Target, a DUF2147 domain-containing protein from Oxalobacteraceae: MTNLSQRLLSKLAASCILISTFAQAQQPAQQGTAAESGRWITESGNLEVDIAPCGTDMCGTIVRVIANRSMSNPTVAMQPTNAGSPLGKKILFDLKPAEQGGWQGHIYNRENDKTYNSLIALIAPDQLKLTVYEDTPAHGKTQVWKRPDAQVPQ

Starting minibinder: SREIQMHYEALASFVISLIRRHEAGKITPAEILKRLRRYERSMRKKYPAIYEYFKKLFRDLKEVLEEEIARRAAAARA

Predicted structure:
């Protein structure tokens, strides 16, 4: 571990002490809730996905269907391989901690019935970057998923 | 509070991810600083009351990165 890495980690640890009456018992986020977990709206806006622990991995499950637009052409309806409701479908799975940070696993594409590799990581408090690829992340495509807006338009 | 803890965990995960990329030789301190500033601006805009609890942490993280960038610039002149 480099000196830069140690100095950055030290600042994170020092800030954690502000809530330390709770922290010395456990590291709750590391045990029960990853920062990438919770509710996310897919880049197309079609789906709300809940990312949560599933056994020893993390999984993403469709919890709400918002729209049915094609990801490749948003002006047309998506033509899924089967007609069944996607609700409850596990579309992210086998997510394990990635060596370079974030999570690495698989993503299922309903439009073409294919499973791809995926890397996921936060890029902002409300933005999750997904890299979807077959052979290497460098040849992959990126999506950005966003937190559901808790605020209705006012 | 639980809300503050959630935001701390998200920021910590984000920084740790960048540290791991840096250890793998995939990102420079300057690029880390750029991404950290973007994260900070997003938090300040979307969660201004919560951001007040994190101002010092962002300042401290940026200072570490700025010092490292300066150290590398000085080393490159030598």
């Amino acid at each position: 571990m480099t000196n830069l890495s140690q100095r950055l980690l030290s600042k994170l640890a020092a800030s954690c002490i502000l809530i330390s009456t709770f922290a010395q018992a456990q590291q709750p986020a590391q045990q029960g809730t990853a920062a990438e977990s919770g509710r996310w709206i897919t880049e197309s806006g079609n789906l709300e996905v809940d990312i949560a622990p599933c056994g020893t991995d993390m999984c993403g499950t469709i919890v709400r269907v918002i729209a049915n637009r094609s990801m490749s052409n948003p002006t047309v309806a998506m033509q899924p391989t089967n007609a069944g409701s996607p609700l409850g479908k596990k579309i992210l799975f086998d997510l394990k901690p990635a060596e370079q940070g974030g999570w690495q696993g698989h993503i299922y594409n309903r439009e073409n019935d294919k499973t791809y590799n995926s890397l996921i990581a936060l890029i902002a408090p409300d933005q999750l970057k997904l890299t979807v690829y077959e052979d290497t992340p460098a040849h992959g495509k990126t999506q950005v998923w966003k937190r559901p807006d808790a605020q209705v338009p006012q | 509070s639980r809300e503050i803890q959630m935001h701390y965990e998200a920021l910590a995960s984000f920084v740790i991810s960048l540290i791991r990329r840096h250890e793998a030789g995939k990102i420079t301190p300057a690029e880390i600083l750029k991404r950290l500033r973007r994260y900070e601006r997003s938090m300040r805009k979307k969660y201004p009351a919560i951001y007040e609890y994190f101002k010092k942490l962002f300042r401290d993280l940026k200072e570490v990165l700025e010092e490292e960038i300066a150290r590398r610039a000085a080393a490159a002149r030598a």

The site had two parts. The binder's first and third helices lay against the target's largely hydrophobic N-terminal helix, while its first and second helices met strands and loops around target Gln100 and Ile123 to Gln127. No binder here was made or assayed; all structures and binding effects were computed. Each step mutated the incumbent, the best design so far, and was compared with it.

The first step was E23V+E68K. Binder Glu23, on helix 1, had hydrogen-bonded to target Thr2 and Ser5 and touched Met1, while Glu68, on helix 3, had rested on target Leu4. The pair was predicted to hurt binding. No reliable complex emerged. Valine's side chain cannot form hydrogen bonds, but either mutation could have been responsible.

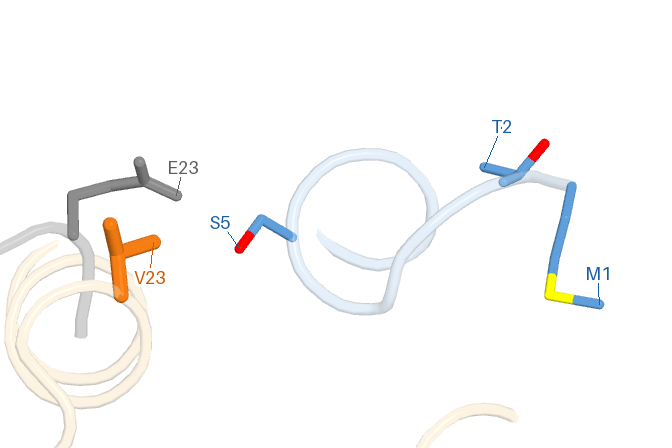
E23V beside target Met1, Thr2 and Ser5, with the old side chain gray, the new one orange and target residues blue. Each close-up shows one of several predicted models, with close polar atoms joined by dashes; the text follows the consensus of the predictions, so the two can differ.

R20F+E23K changed Glu23 along with binder Arg20, which had hydrogen-bonded to the backbone of target Ala98 and touched Gln100. Predicted affinity stood below the incumbent's. The binding mode was uncertain. Phenylalanine cannot donate arginine's hydrogen bond, nor lysine accept glutamate's, so both sites may have suffered.

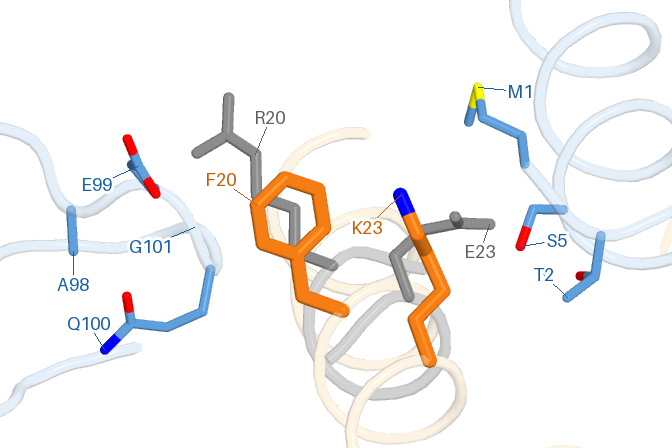
R20F+E23K with target Met1, Thr2, Ser5 and Ala98 to Gly101.

E9S+H22F altered two helix 1 residues: Glu9, which had grazed target Thr33 and Ala35, and His22, which had leaned on target Leu4. The prediction suggested little change in affinity. Ser9 remained peripheral and Phe22 kept the Leu4 contact, so one ring apparently stood in for another.

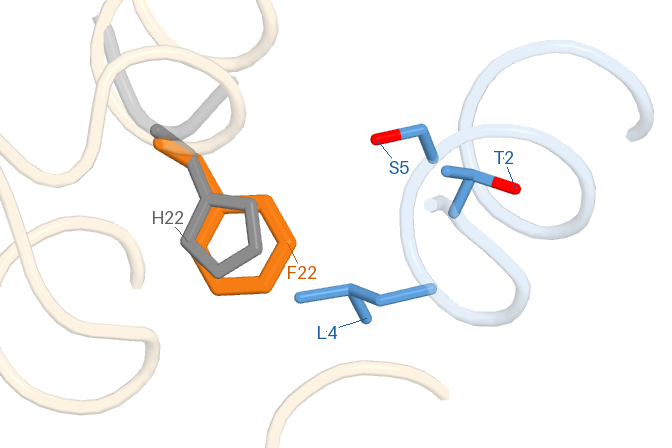
H22F near target Thr2, Leu4 and Ser5.

E9D+E23Q shortened the peripheral Glu9 and removed the charge from Glu23, the partner of target Thr2 and Ser5. The modelled hold was neither tighter nor looser. Asp9 brushed target Ala35, and Gln23 retained only the hydrogen bond to Ser5. A neutral polar group seemed sufficient there.

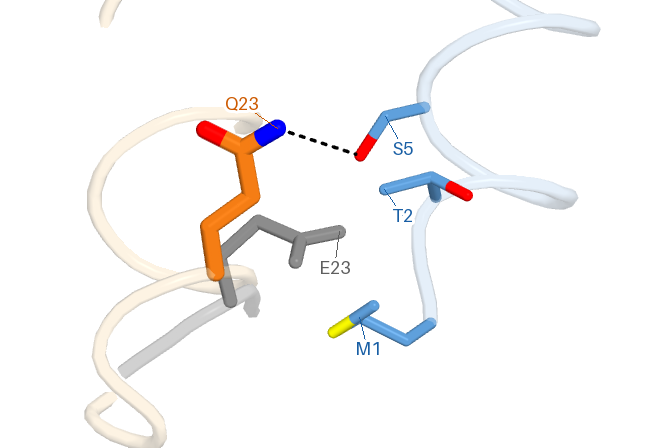
E23Q with target Met1, Thr2 and Ser5.

In F14Y+L65Y, binder Phe14 had lain against target Ile123, and Leu65, on helix 3, against target Leu4 and Leu8. This form was predicted to grip far less tightly. It had no dependable placement. Burying a hydroxyl at either greasy contact, or crowding position 65, could have been the cause.

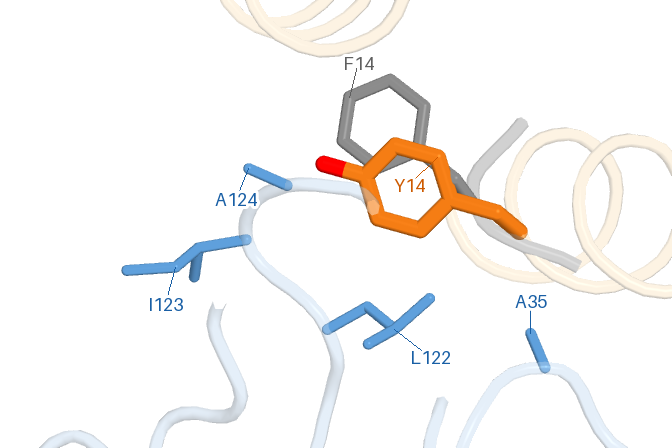
F14Y near target Ala35, Leu122, Ile123 and Ala124.

L65I changed only the leucine that had touched target Leu4 and Leu8. In the prediction it was a probable wash. Ile65 kept Leu8 but lost Leu4, suggesting that an aliphatic side chain of the same size could serve without both contacts.

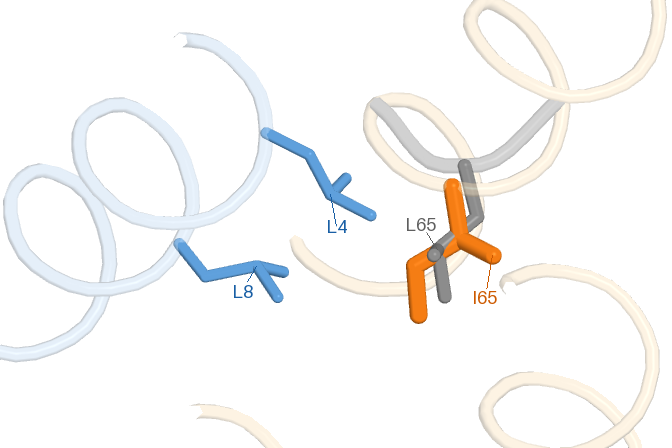
L65I beside target Leu4 and Leu8.

A10F+V64S replaced binder Ala10, at the fringe of target Ala35 and Leu122, and Val64, which had nestled among target Arg7, Leu8 and Lys11. Computed binding weakened. The complex could not be modelled with confidence. Serine may have given up useful nonpolar packing, or phenylalanine may have lacked room.

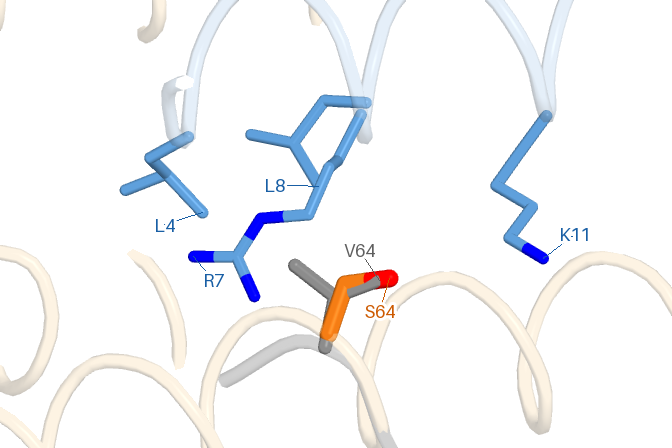
V64S among target Leu4, Arg7, Leu8 and Lys11.

Y39R exchanged a helix 2 tyrosine that had covered target Ala124 and Pro125. Affinity was predicted to fall below the incumbent's. No convincing pose resulted. A flat ring suits the nonpolar face of proline, and flexible, charged arginine was probably a poor substitute.

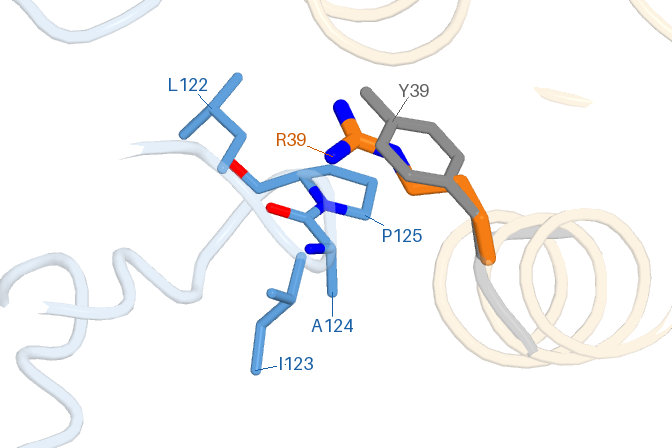
Y39R laid onto the earlier design's pose, with target Leu122 to Pro125.

H22F+S42A revisited His22, the neighbor of target Leu4, and changed Ser42 on helix 2, which had hydrogen-bonded to target Asp126. The prediction indicated an affinity gain, and both mutations entered the incumbent. Phe22 now reached target Thr2 as well as Leu4, Ala42 only skimmed target Ala124 to Gln127, and binder Tyr47 gained contact with Asp126. The added packing may have helped. H22F had shown no benefit alongside E9S, but neither mutation was tried alone, so the credit stayed with the pair.

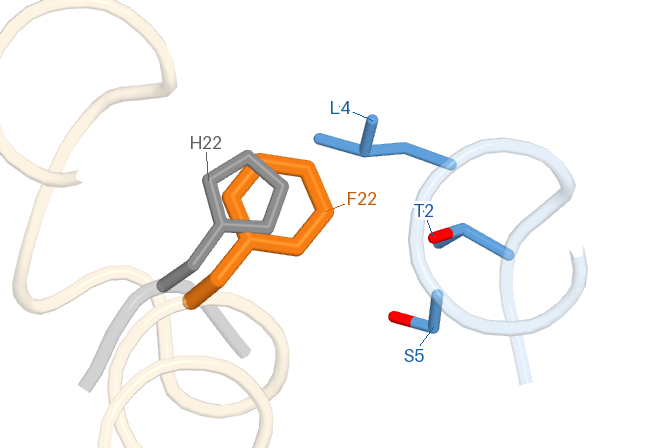
H22F with target Thr2, Leu4 and Ser5.

E23I+R71Q replaced Glu23, still bonded to target Thr2 and Ser5, and Arg71, a helix 3 residue without a stable target contact. The modelled hold was looser. Ile23 merely grazed target Met1 and Ser5, Gln71 found no steady partner, and binder Tyr47 slipped off target Asp126. As with valine, the loss of hydrogen bonding at position 23 was a plausible cause.

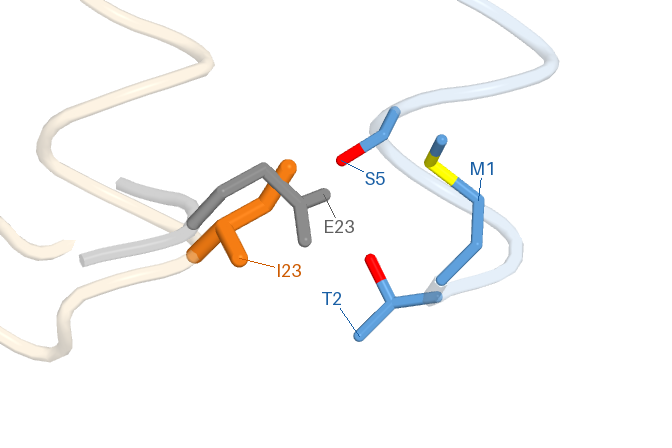
E23I beside target Met1, Thr2 and Ser5.

Y8N+A42L involved binder Tyr8, which had hydrogen-bonded to the backbone of target Leu12 and lain on Cys16 and Ile19, and Ala42, at the edge of target Ala124 to Gln127. This form was expected to grip much less tightly. Its position on the target was unresolved. Asparagine lacks tyrosine's reach and broad surface, though leucine might also have crowded the Asp126 loop.

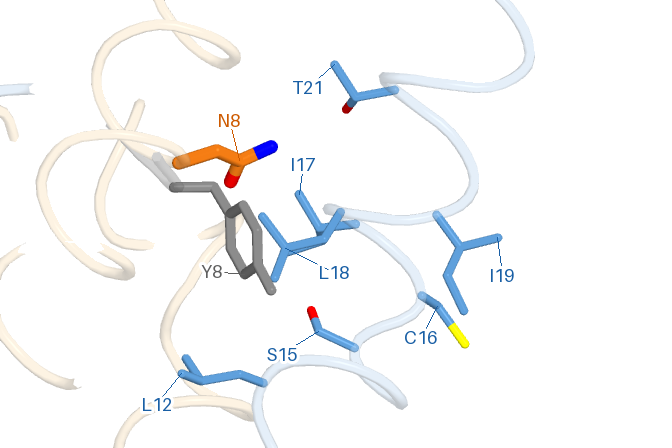
Y8N near target Leu12, Ser15, Cys16 and Ile19.

I19Y enlarged a helix 1 residue that had fitted against target Ser5, Leu8 and Leu9. The prediction was a severe impairment. Tyr19 lost Leu8, binder Phe22 lost target Thr2, and binder Glu23 lost both its Met1 contact and its bond to the Thr2 backbone. The larger ring seemed to wedge the target's N-terminus away.

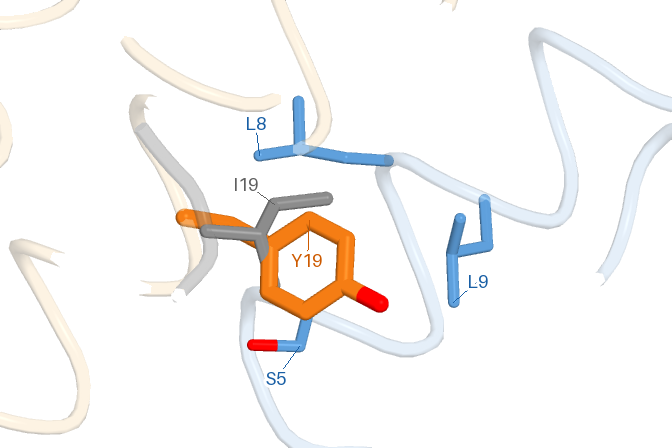
I19Y against target Ser5, Leu8 and Leu9.

E9A+E23D trimmed Glu9, on the margin near target Thr33 and Ala35, and Glu23, at the target's N-terminus. The pair appeared neutral for computed binding. Ala9 brushed Ala35, while Asp23 still hydrogen-bonded to target Thr2 and Ser5. Like glutamine, aspartate offered an oxygen acceptor, which valine, isoleucine and lysine had all lacked.

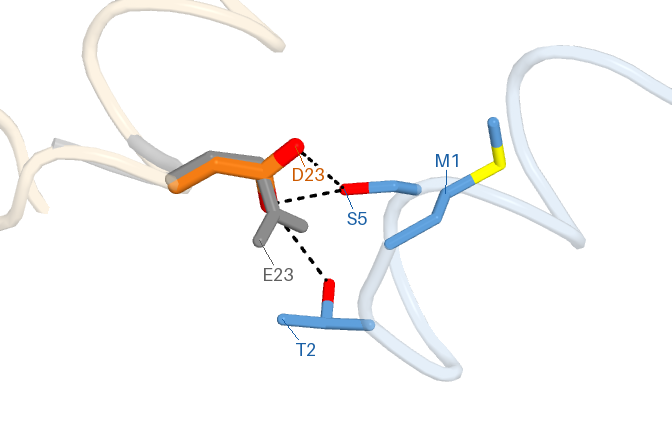
E23D with target Met1, Thr2 and Ser5.

Y47M changed a residue in the binder loop after helix 2 that had rested on target Pro125 and Asp126. Predicted affinity stood far below the incumbent's. No trustworthy complex was obtained. Methionine is hydrophobic but flexible, so the rigid aromatic face probably mattered, either against the proline or in supporting the binder's loop.

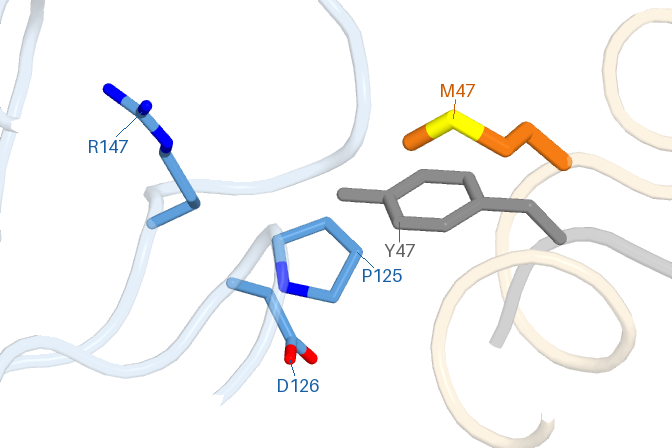
Y47M near target Pro125, Asp126 and Arg147.

R21Q replaced a helix 1 arginine that had lain against target Gln100. The prediction pointed to a large affinity gain, and the variant became the incumbent. Gln21 hardly reached Gln100, and binder Lys26 also lost contact with it. These contacts did not explain the gain, although removing a charge beside binder Arg20 and Lys26 may have eased local repulsion.

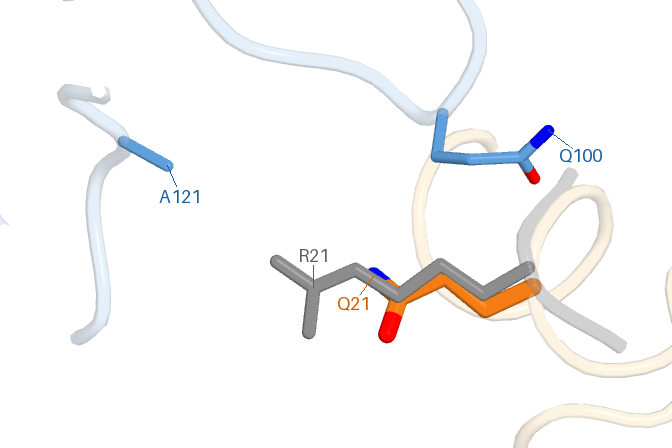
R21Q with target Gln100 and Ala121.

A24P+K46R changed Ala24, a binder loop residue that had skimmed target Gln100, and Lys46 on helix 2, which had touched target Asp126. The modelled hold was tighter, and both mutations were carried forward. Pro24 made no lasting contact. Arg46 stayed on Asp126 and added a hydrogen bond to the backbone of target Pro148, while binder Tyr47 lost Asp126. Arginine's longer reach may have helped, as might a loop stiffened by proline; the step did not separate them.

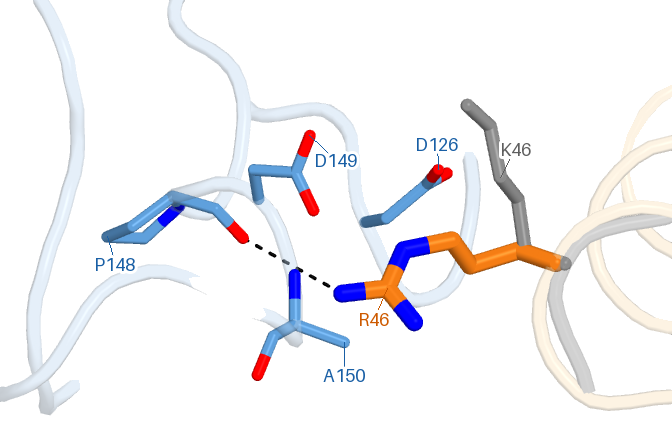
K46R beside target Asp126, Pro148, Asp149 and Ala150.

A10V+V15E altered Ala10, bordering target Ala35 and Leu122, and Val15, which had pressed against target Leu12 from helix 1. This form was predicted to grip far more weakly. It yielded no credible pose. A carboxylate against leucine would be costly to bury, but position 10 had now been enlarged in two weaker variants, so crowding there remained possible.

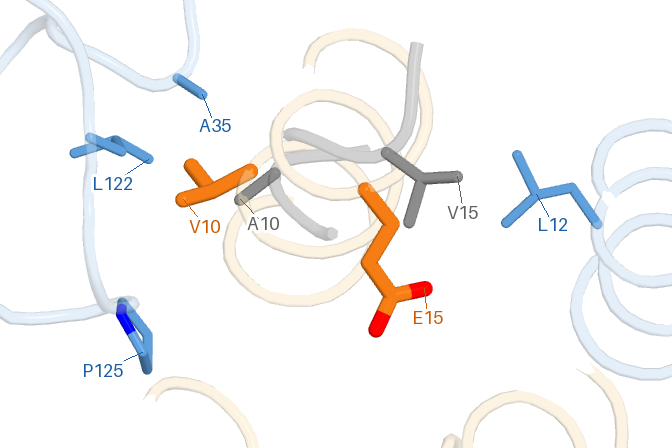
A10V+V15E laid onto the earlier design's pose, with target Leu12, Ala35, Leu122 and Pro125.

The best design carried R21Q+H22F+A24P+S42A+K46R. Its interface was modelled confidently, and its predicted binding was far better than that of the start.

Final sequence: SREIQMHYEALASFVISLIRQFEPGKITPAEILKRLRRYERAMRKRYPAIYEYFKKLFRDLKEVLEEEIARRAAAARA

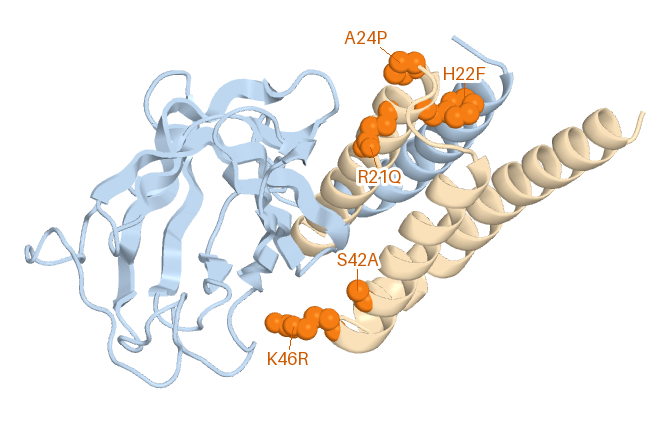
The final complex, with the target pale blue, the binder pale orange and side chains that differ from the start as orange spheres.

For this target, the predictions favored a close-fitting nonpolar surface along its N-terminal helix. Binder Ile19, Val15, Val64 and leucine or isoleucine at position 65 covered target Leu8 and Leu12, with Tyr8 farther along. Tyrosine at position 19 was strongly disfavored, and polar replacements at 15, 64 and 65 appeared only in weaker double mutants. At the target's N-terminus, binder position 23 seemed to need a hydrogen-bond acceptor (glutamate, aspartate or glutamine), though it was never changed alone.

At the second patch, the predictions favored aromatic rings at binder positions 39 and 47 against target Pro125, over arginine and methionine respectively, and binder Phe14 remained on target Ile123. Glutamine was clearly preferred to arginine at binder position 21, whereas Phe22 with Ala42, and Pro24 with Arg46, were supported only as pairs. Position 9 tolerated several substitutions, while position 10 looked safest kept small.